The target is a bacterial rubrerythrin diiron-binding domain-containing protein.

Target sequence: MNLQKIYEYALQREQEGYQFFKTNADKATHAAAAGVFRKLADEELMHIKYIKNLIESLGDESGTSGALLEGDSWFEDRARKEFLNQTLIESMIPDVSVLRTAYLIEHDLFSFYEMAAAKSDGKAQTAFQQLAKWEQGHEAFFKELHDKVFEEYTQMPWGG

Starting nanobody, numbered sequentially along the chain: QVQLVESGGGSVQAGGSLRLSCAASGYTSSNYLMAWFRQAPGKGDERVAVISTLTGFTNYADSVKGRFTISQDNAKNTVYLQMNSLKPEDTALYYCASMEMAGGKLSVTNWGQGTQVTVSS

In silico complex, binder last:
Amino acid sequence: MNLQKIYEYALQREQEGYQFFKTNADKATHAAAAGVFRKLADEELMHIKYIKNLIESLGDESGTSGALLEGDSWFEDRARKEFLNQTLIESMIPDVSVLRTAYLIEHDLFSFYEMAAAKSDGKAQTAFQQLAKWEQGHEAFFKELHDKVFEEYTQMPWGG
Amino acid sequence: QVQLVESGGGSVQAGGSLRLSCAASGYTSSNYLMAWFRQAPGKGDERVAVISTLTGFTNYADSVKGRFTISQDNAKNTVYLQMNSLKPEDTALYYCASMEMAGGKLSVTNWGQGTQVTVSS
């Protein structure tokens, strides 16, 4: 396993996710949507900094990489219940393509980190497991939001 | 252009089962919402079941809940409708559709040609 190349790939994907969420936070016309995307951008930025530290630590033969990712993700179960309200759902009805893209980004990140953890050991495996857990929370949030928005659409008159 | 082709229709006795398939072909589209509709003689179209091929979310008409199951095989670009405990009232032309959520409206973007299901008492 070439760990540096794996970390560099992860960094690229996290930077792309960060930029997507930041851009949509800046463009959002509804405060609820802007707030969610800003929180995601902040968490992706923390992942970027964490992965950069992992890359810088590759030359350290002592095995002391940076600290693990600290704290609970803002998008864990309790936060999901508090943020997945009717106001947010309604704010996303006009812009469902953003939800689709957000879900795909988080699903791809989660899948990547899960596979990387399965193929690694030691401190690298721990890092990938932690990142996978964080992205799983993001993915679960967007899945639930998308499904709730879709449920709202199924209550509307259909056309075609 | 996406093309949708249904198969699996036919005649069956009440209480029986059928499995319909909807194979998608053509260029890839962003339409990840797939649905089964039916049109019974003398009635309008009814959306029977819908699936998000993105998330796996499903929704059903009340008339078929507990009897019909929509599912997907994304590797084959195919959506299925498993119809159990069939009733004469389920007799209809069944067709699949791709759908889009945009602007607060759930719209059909492509229709299949349909497959006939006939349920005799």

All structures and binding effects described here are computed predictions, not measurements.

The first variant combines T58A in the binder's CDR2 with K105R in CDR3. T58 has no stable contact with the target, and K105 only grazes target Y153, M156, P157 and G159. It ranks higher than the start and becomes the baseline, carrying both mutations forward. A58 stays out of contact and R105 merely brushes Y153, so neither explains the gain directly. Elsewhere, binder L54 reaches target H146, binder N59 trades packing against target T154 for a hydrogen bond, and binder Y32 loses its bond to H146.

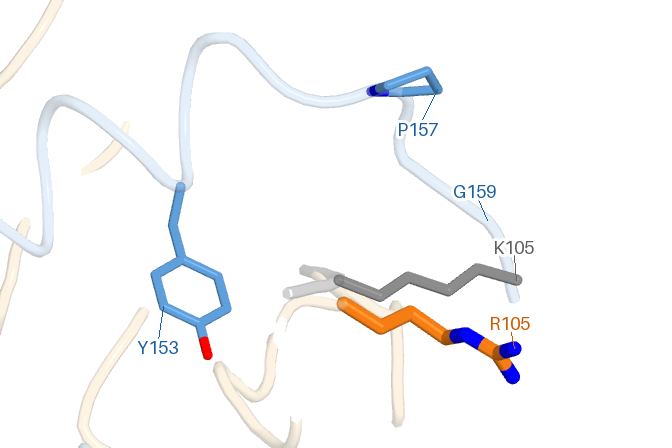
K105R beside target Y153, P157 and G159, with the old side chain gray, the new one orange and target residues blue. Here and below, any dashes link polar atoms that lie close in one sampled model; the discussion ignores those that don't recur across predictions.

Next come S30G in CDR1 and M99Q in CDR3. Binder S30 makes no lasting contact, while M99 rests against target W158. The pair ranks lower than the baseline. G30 remains out of contact and Q99 still meets W158, but the backbone hydrogen bond between binder V108 and target G159 disappears. A polar amide may suit the tryptophan ring less than methionine does, though glycine could also loosen CDR1.

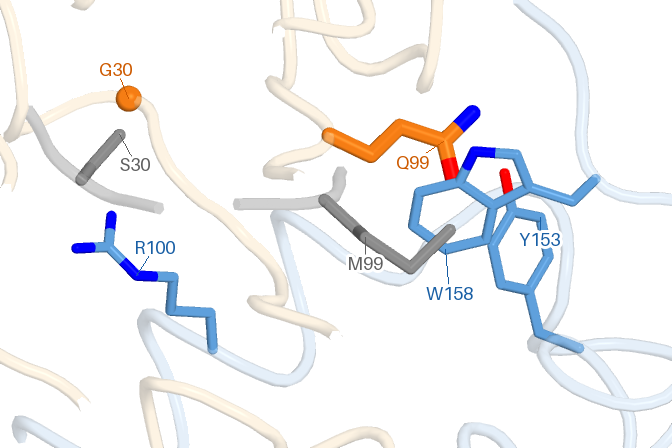
M99Q and S30G with target R100, Y153 and W158.

Y32R changes a CDR1 residue lying against target R100. Its partner, T55N, changes a CDR2 residue that touches target Y103, K143 and H146 and hydrogen-bonds to D147. This variant ranks far lower, and no reliable binding arrangement emerges. Arginine may be repelled by R100, and asparagine lacks the methyl group that probably helps threonine fit.

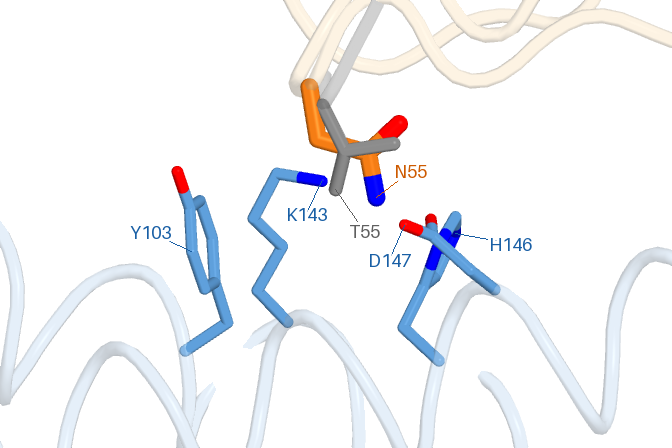
T55N laid onto the baseline pose, with target Y103, K143, H146 and D147.

S30N revisits the non-contacting CDR1 position, alongside V108S in CDR3, where valine leans on target W158 and bonds to G159 through its backbone. The ranking falls far below the baseline, with the binder's placement uncertain. Serine offers the tryptophan less nonpolar surface, a plausible cost, although S30N may contribute.

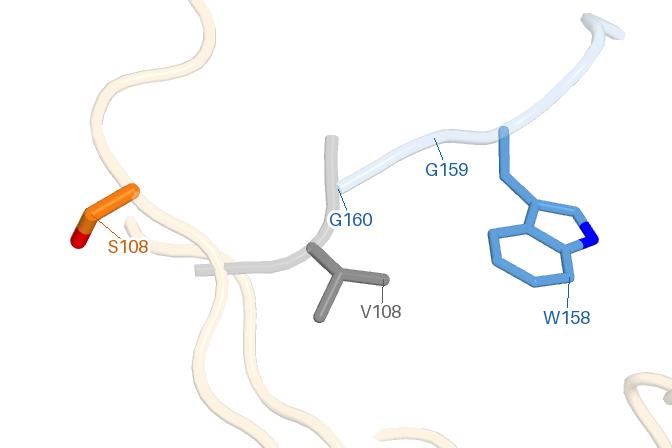
V108S laid onto the baseline pose, near target W158, G159 and G160.

A102Y and L106Y put tyrosines into CDR3. Binder A102 skims target Y153, while L106 sits against it and shares a backbone hydrogen bond with target G159. Together they rank much lower. Y102 finds no stable partner. Y106 touches Y153 and W158 and bonds to the Y153 backbone, but neither it nor binder V108 bonds to G159. The added bulk may displace the loop from the target's tail.

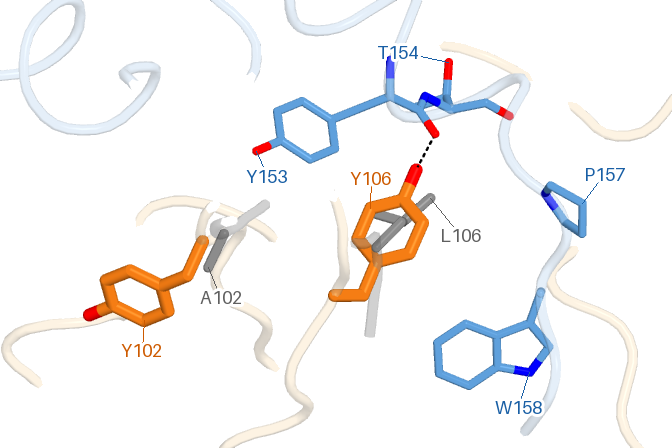
L106Y and A102Y with target Y153, T154, P157 and W158.

Another variant pairs L106Y with S30G, again replacing the leucine beside target Y153 and the non-contacting serine. It too ranks far lower. G30 brushes target R100 and Y106 still meets Y153, but the backbone bonds to G159 are again missing. The shared pattern suggests that tyrosine fits poorly at binder position 106, though it is never tested alone.

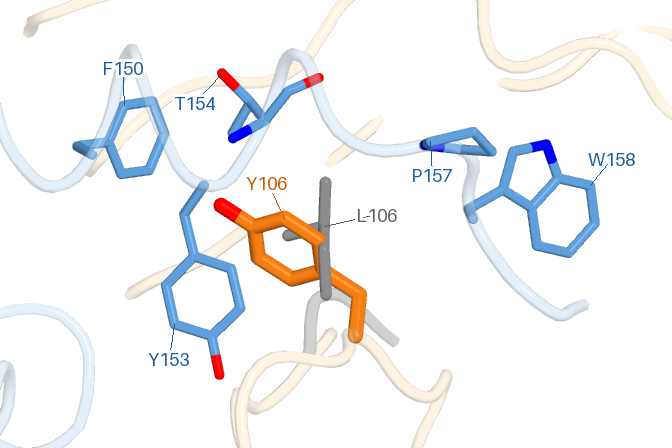
L106Y with target F150, Y153, T154, P157 and W158.

L33W in CDR1 and S52R in CDR2 replace binder residues that both contact target F150. The result is a far lower rank and a complex too uncertain to interpret. Enlarging both side chains probably crowds the phenylalanine, and arginine brings a charge to a nonpolar surface.

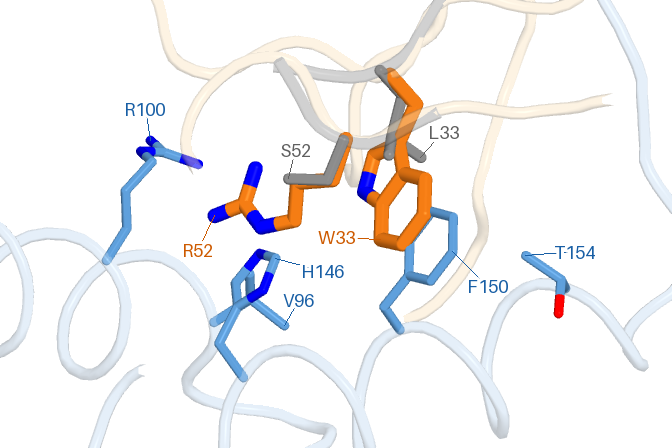
L33W and S52R laid onto the baseline pose, with target V96, R100, H146, F150 and T154.

With Y32W and S52Y, larger rings replace the binder's tyrosine at target R100 and its serine at target F150. This combination ranks well below the baseline, by a large margin. W32 loses R100. Y52 touches F150 and hydrogen-bonds to target H146, but binder L54 and T55 both lose H146, and L54 also loses target L104. The new ring seems to gain its contacts at its neighbors' expense.

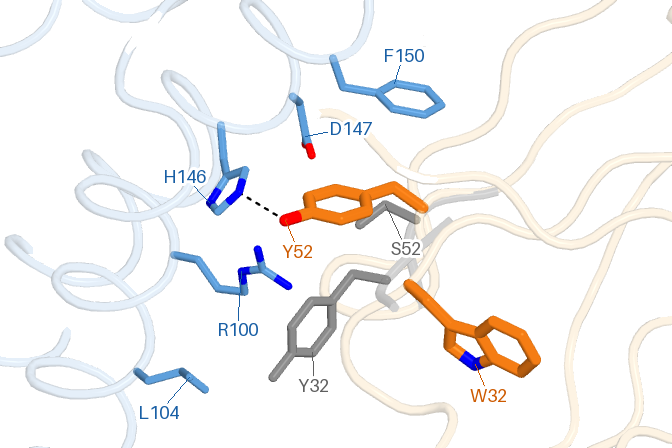
S52Y and Y32W with target R100, L104, H146, D147 and F150.

S52Q lengthens the same serine beside target F150, while A102S adds a hydroxyl to the binder alanine grazing target Y153. The variant ranks far lower, and the prediction cannot place it reliably. Limited room at binder position 52 would fit this result and the earlier ones, though A102S may share the blame.

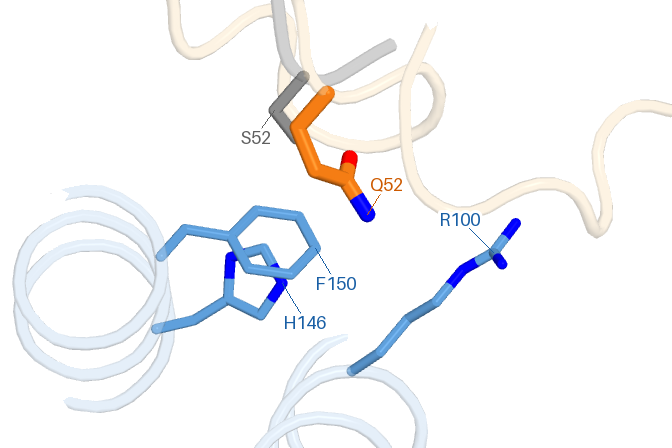
S52Q with target R100, H146 and F150.

In L33R with T55L, the binder exchanges its leucine on target F150 and the threonine bonded to target D147. A steep drop in rank follows, with no trustworthy model of the complex. Arginine is probably a poor replacement in a hydrophobic contact, and leucine's side chain cannot hydrogen-bond to D147.

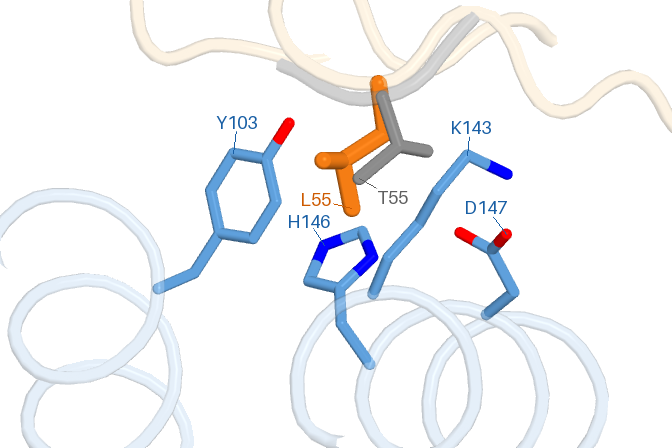
T55L laid onto the baseline pose, with target Y103, K143, H146 and D147.

L54I and F57Y both lie in CDR2. Binder L54 contacts target R100, Y103, L104 and H146, and F57 lies over target D147, F150 and E151. The variant ranks about level with the baseline, which is kept. I54 retains its partners except H146. Y57 stays against D147 and F150 and hydrogen-bonds to E151, while binder N59 reverts from bonding with target T154 to packing against it. These conservative changes may be individually neutral or may offset each other.

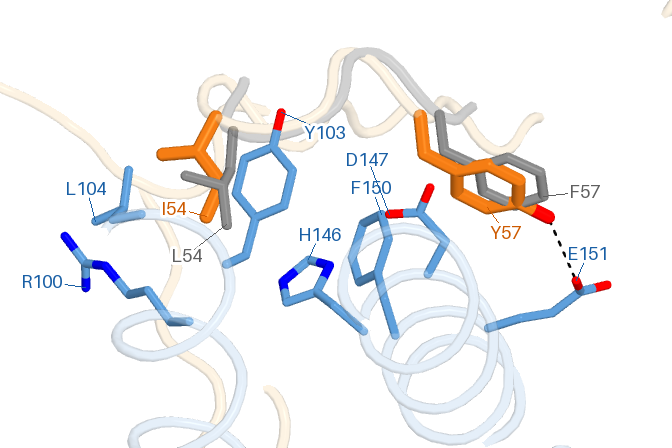
L54I and F57Y with target R100, Y103, L104, H146, D147, F150 and E151.

I51R alters a CDR2 residue in marginal contact with target F150, and G104S alters the CDR3 glycine whose backbone bonds to target Y153. The pair ranks much lower. R51 remains marginal, and S104 only brushes Y153, without the bond. Binder M101 also loses F150, and V108 its bond to target G159. Glycine may permit a loop shape that serine resists, while arginine could disturb the binder's own packing.

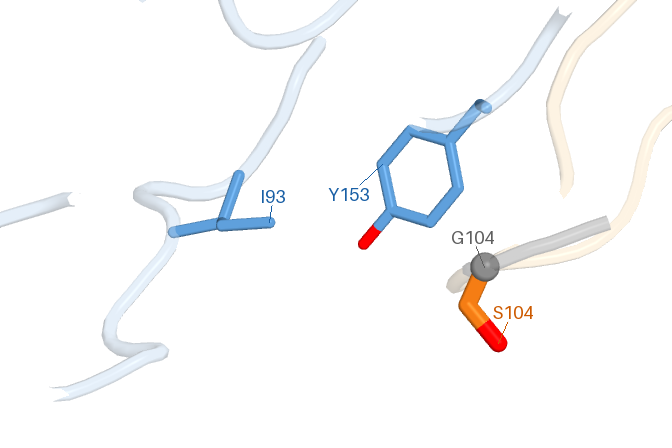
G104S with target I93 and Y153.

T55K and G104A replace the binder threonine bonded to target D147 and the glycine bonded to target Y153. Their variant ranks far lower, leaving the binding geometry unresolved. Lysine could in principle pair with D147, but it is long and would sit near target K143. Alanine, like serine, may restrict the CDR3 backbone.

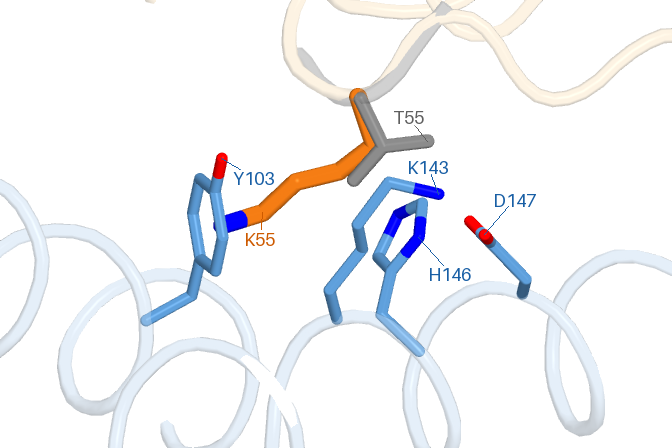
T55K laid onto the baseline pose, with target Y103, K143, H146 and D147.

S52W and V108Y place large aromatics where the binder's serine meets target F150 and its valine meets target W158. The rank is far lower, and no dependable complex is predicted. Crowding is a likely cause at position 52, while position 108 may need something close to valine in both size and character.

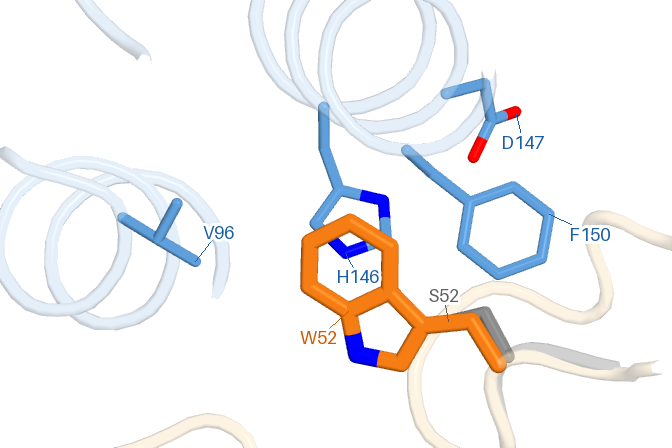
S52W laid onto the baseline pose, with target V96, H146, D147 and F150.

Y32F removes the hydroxyl from the binder ring against target R100, and F57H changes the ring over target D147, F150 and E151. This variant ranks higher and becomes the baseline. F32 keeps R100, suggesting that the hydroxyl is dispensable. H57 keeps the old contacts and hydrogen-bonds to E151, as binder N59 now does too, and binder V50 reaches target T154. A compact polar ring may suit this acidic patch. However, Y57 also bonded to E151 without a net gain, so that bond alone may not explain the result, and neither mutation is isolated.

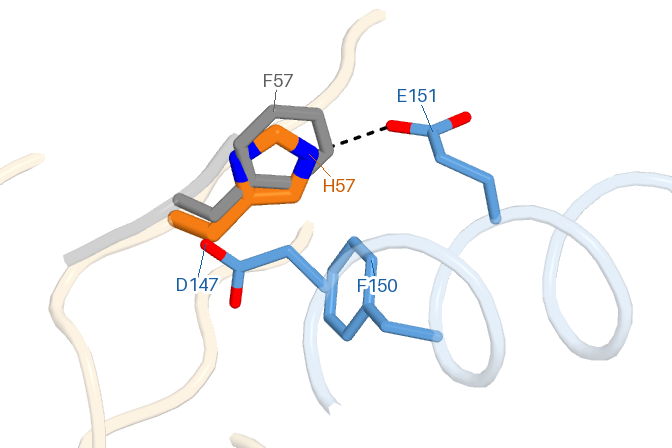
F57H with target D147, F150 and E151.

The best design overall carries Y32F, F57H, T58A and K105R. It ranks far higher than the start, with moderate confidence in its predicted interface.

Final sequence: QVQLVESGGGSVQAGGSLRLSCAASGYTSSNFLMAWFRQAPGKGDERVAVISTLTGHANYADSVKGRFTISQDNAKNTVYLQMNSLKPEDTALYYCASMEMAGGRLSVTNWGQGTQVTVSS

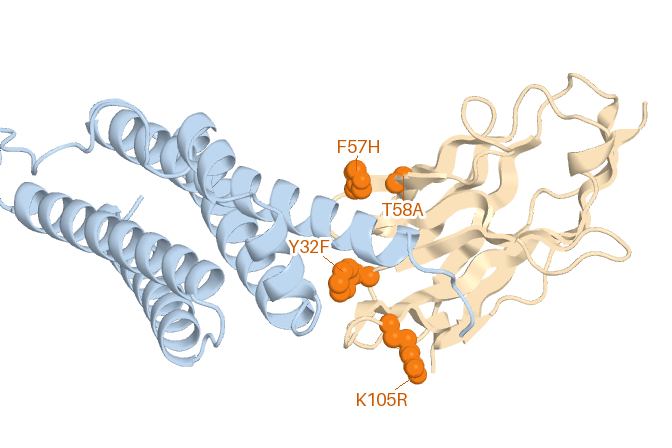
The whole final complex, with the target pale blue, the binder pale orange and side chains that differ from the start as orange spheres.

The predictions favor a binder that surrounds target F150 with nonpolar side chains, here L33, V50 and M101, plus a small serine at 52 that also bonds to target H146. Target R100 suits a phenyl-sized ring at binder position 32, and the patch around target Y103 and L104 suits an aliphatic residue at 54. The acidic target residues D147 and E151 favor compact hydrogen-bonding partners, here binder T55, H57 and N59. Toward the target's tail, binder G104 and L106 hold Y153, while framework F37, D45 and W111 meet W158 and R47 bonds to the T154 backbone.

Because mutations come in pairs, the cautions are inferences. The predictions disfavor enlarging binder positions 52 or 104, placing arginine or tryptophan at 32 or 33, putting tyrosine at 106, and replacing T55 or V108 with the residues tried. Close fit appears to matter more here than added bulk.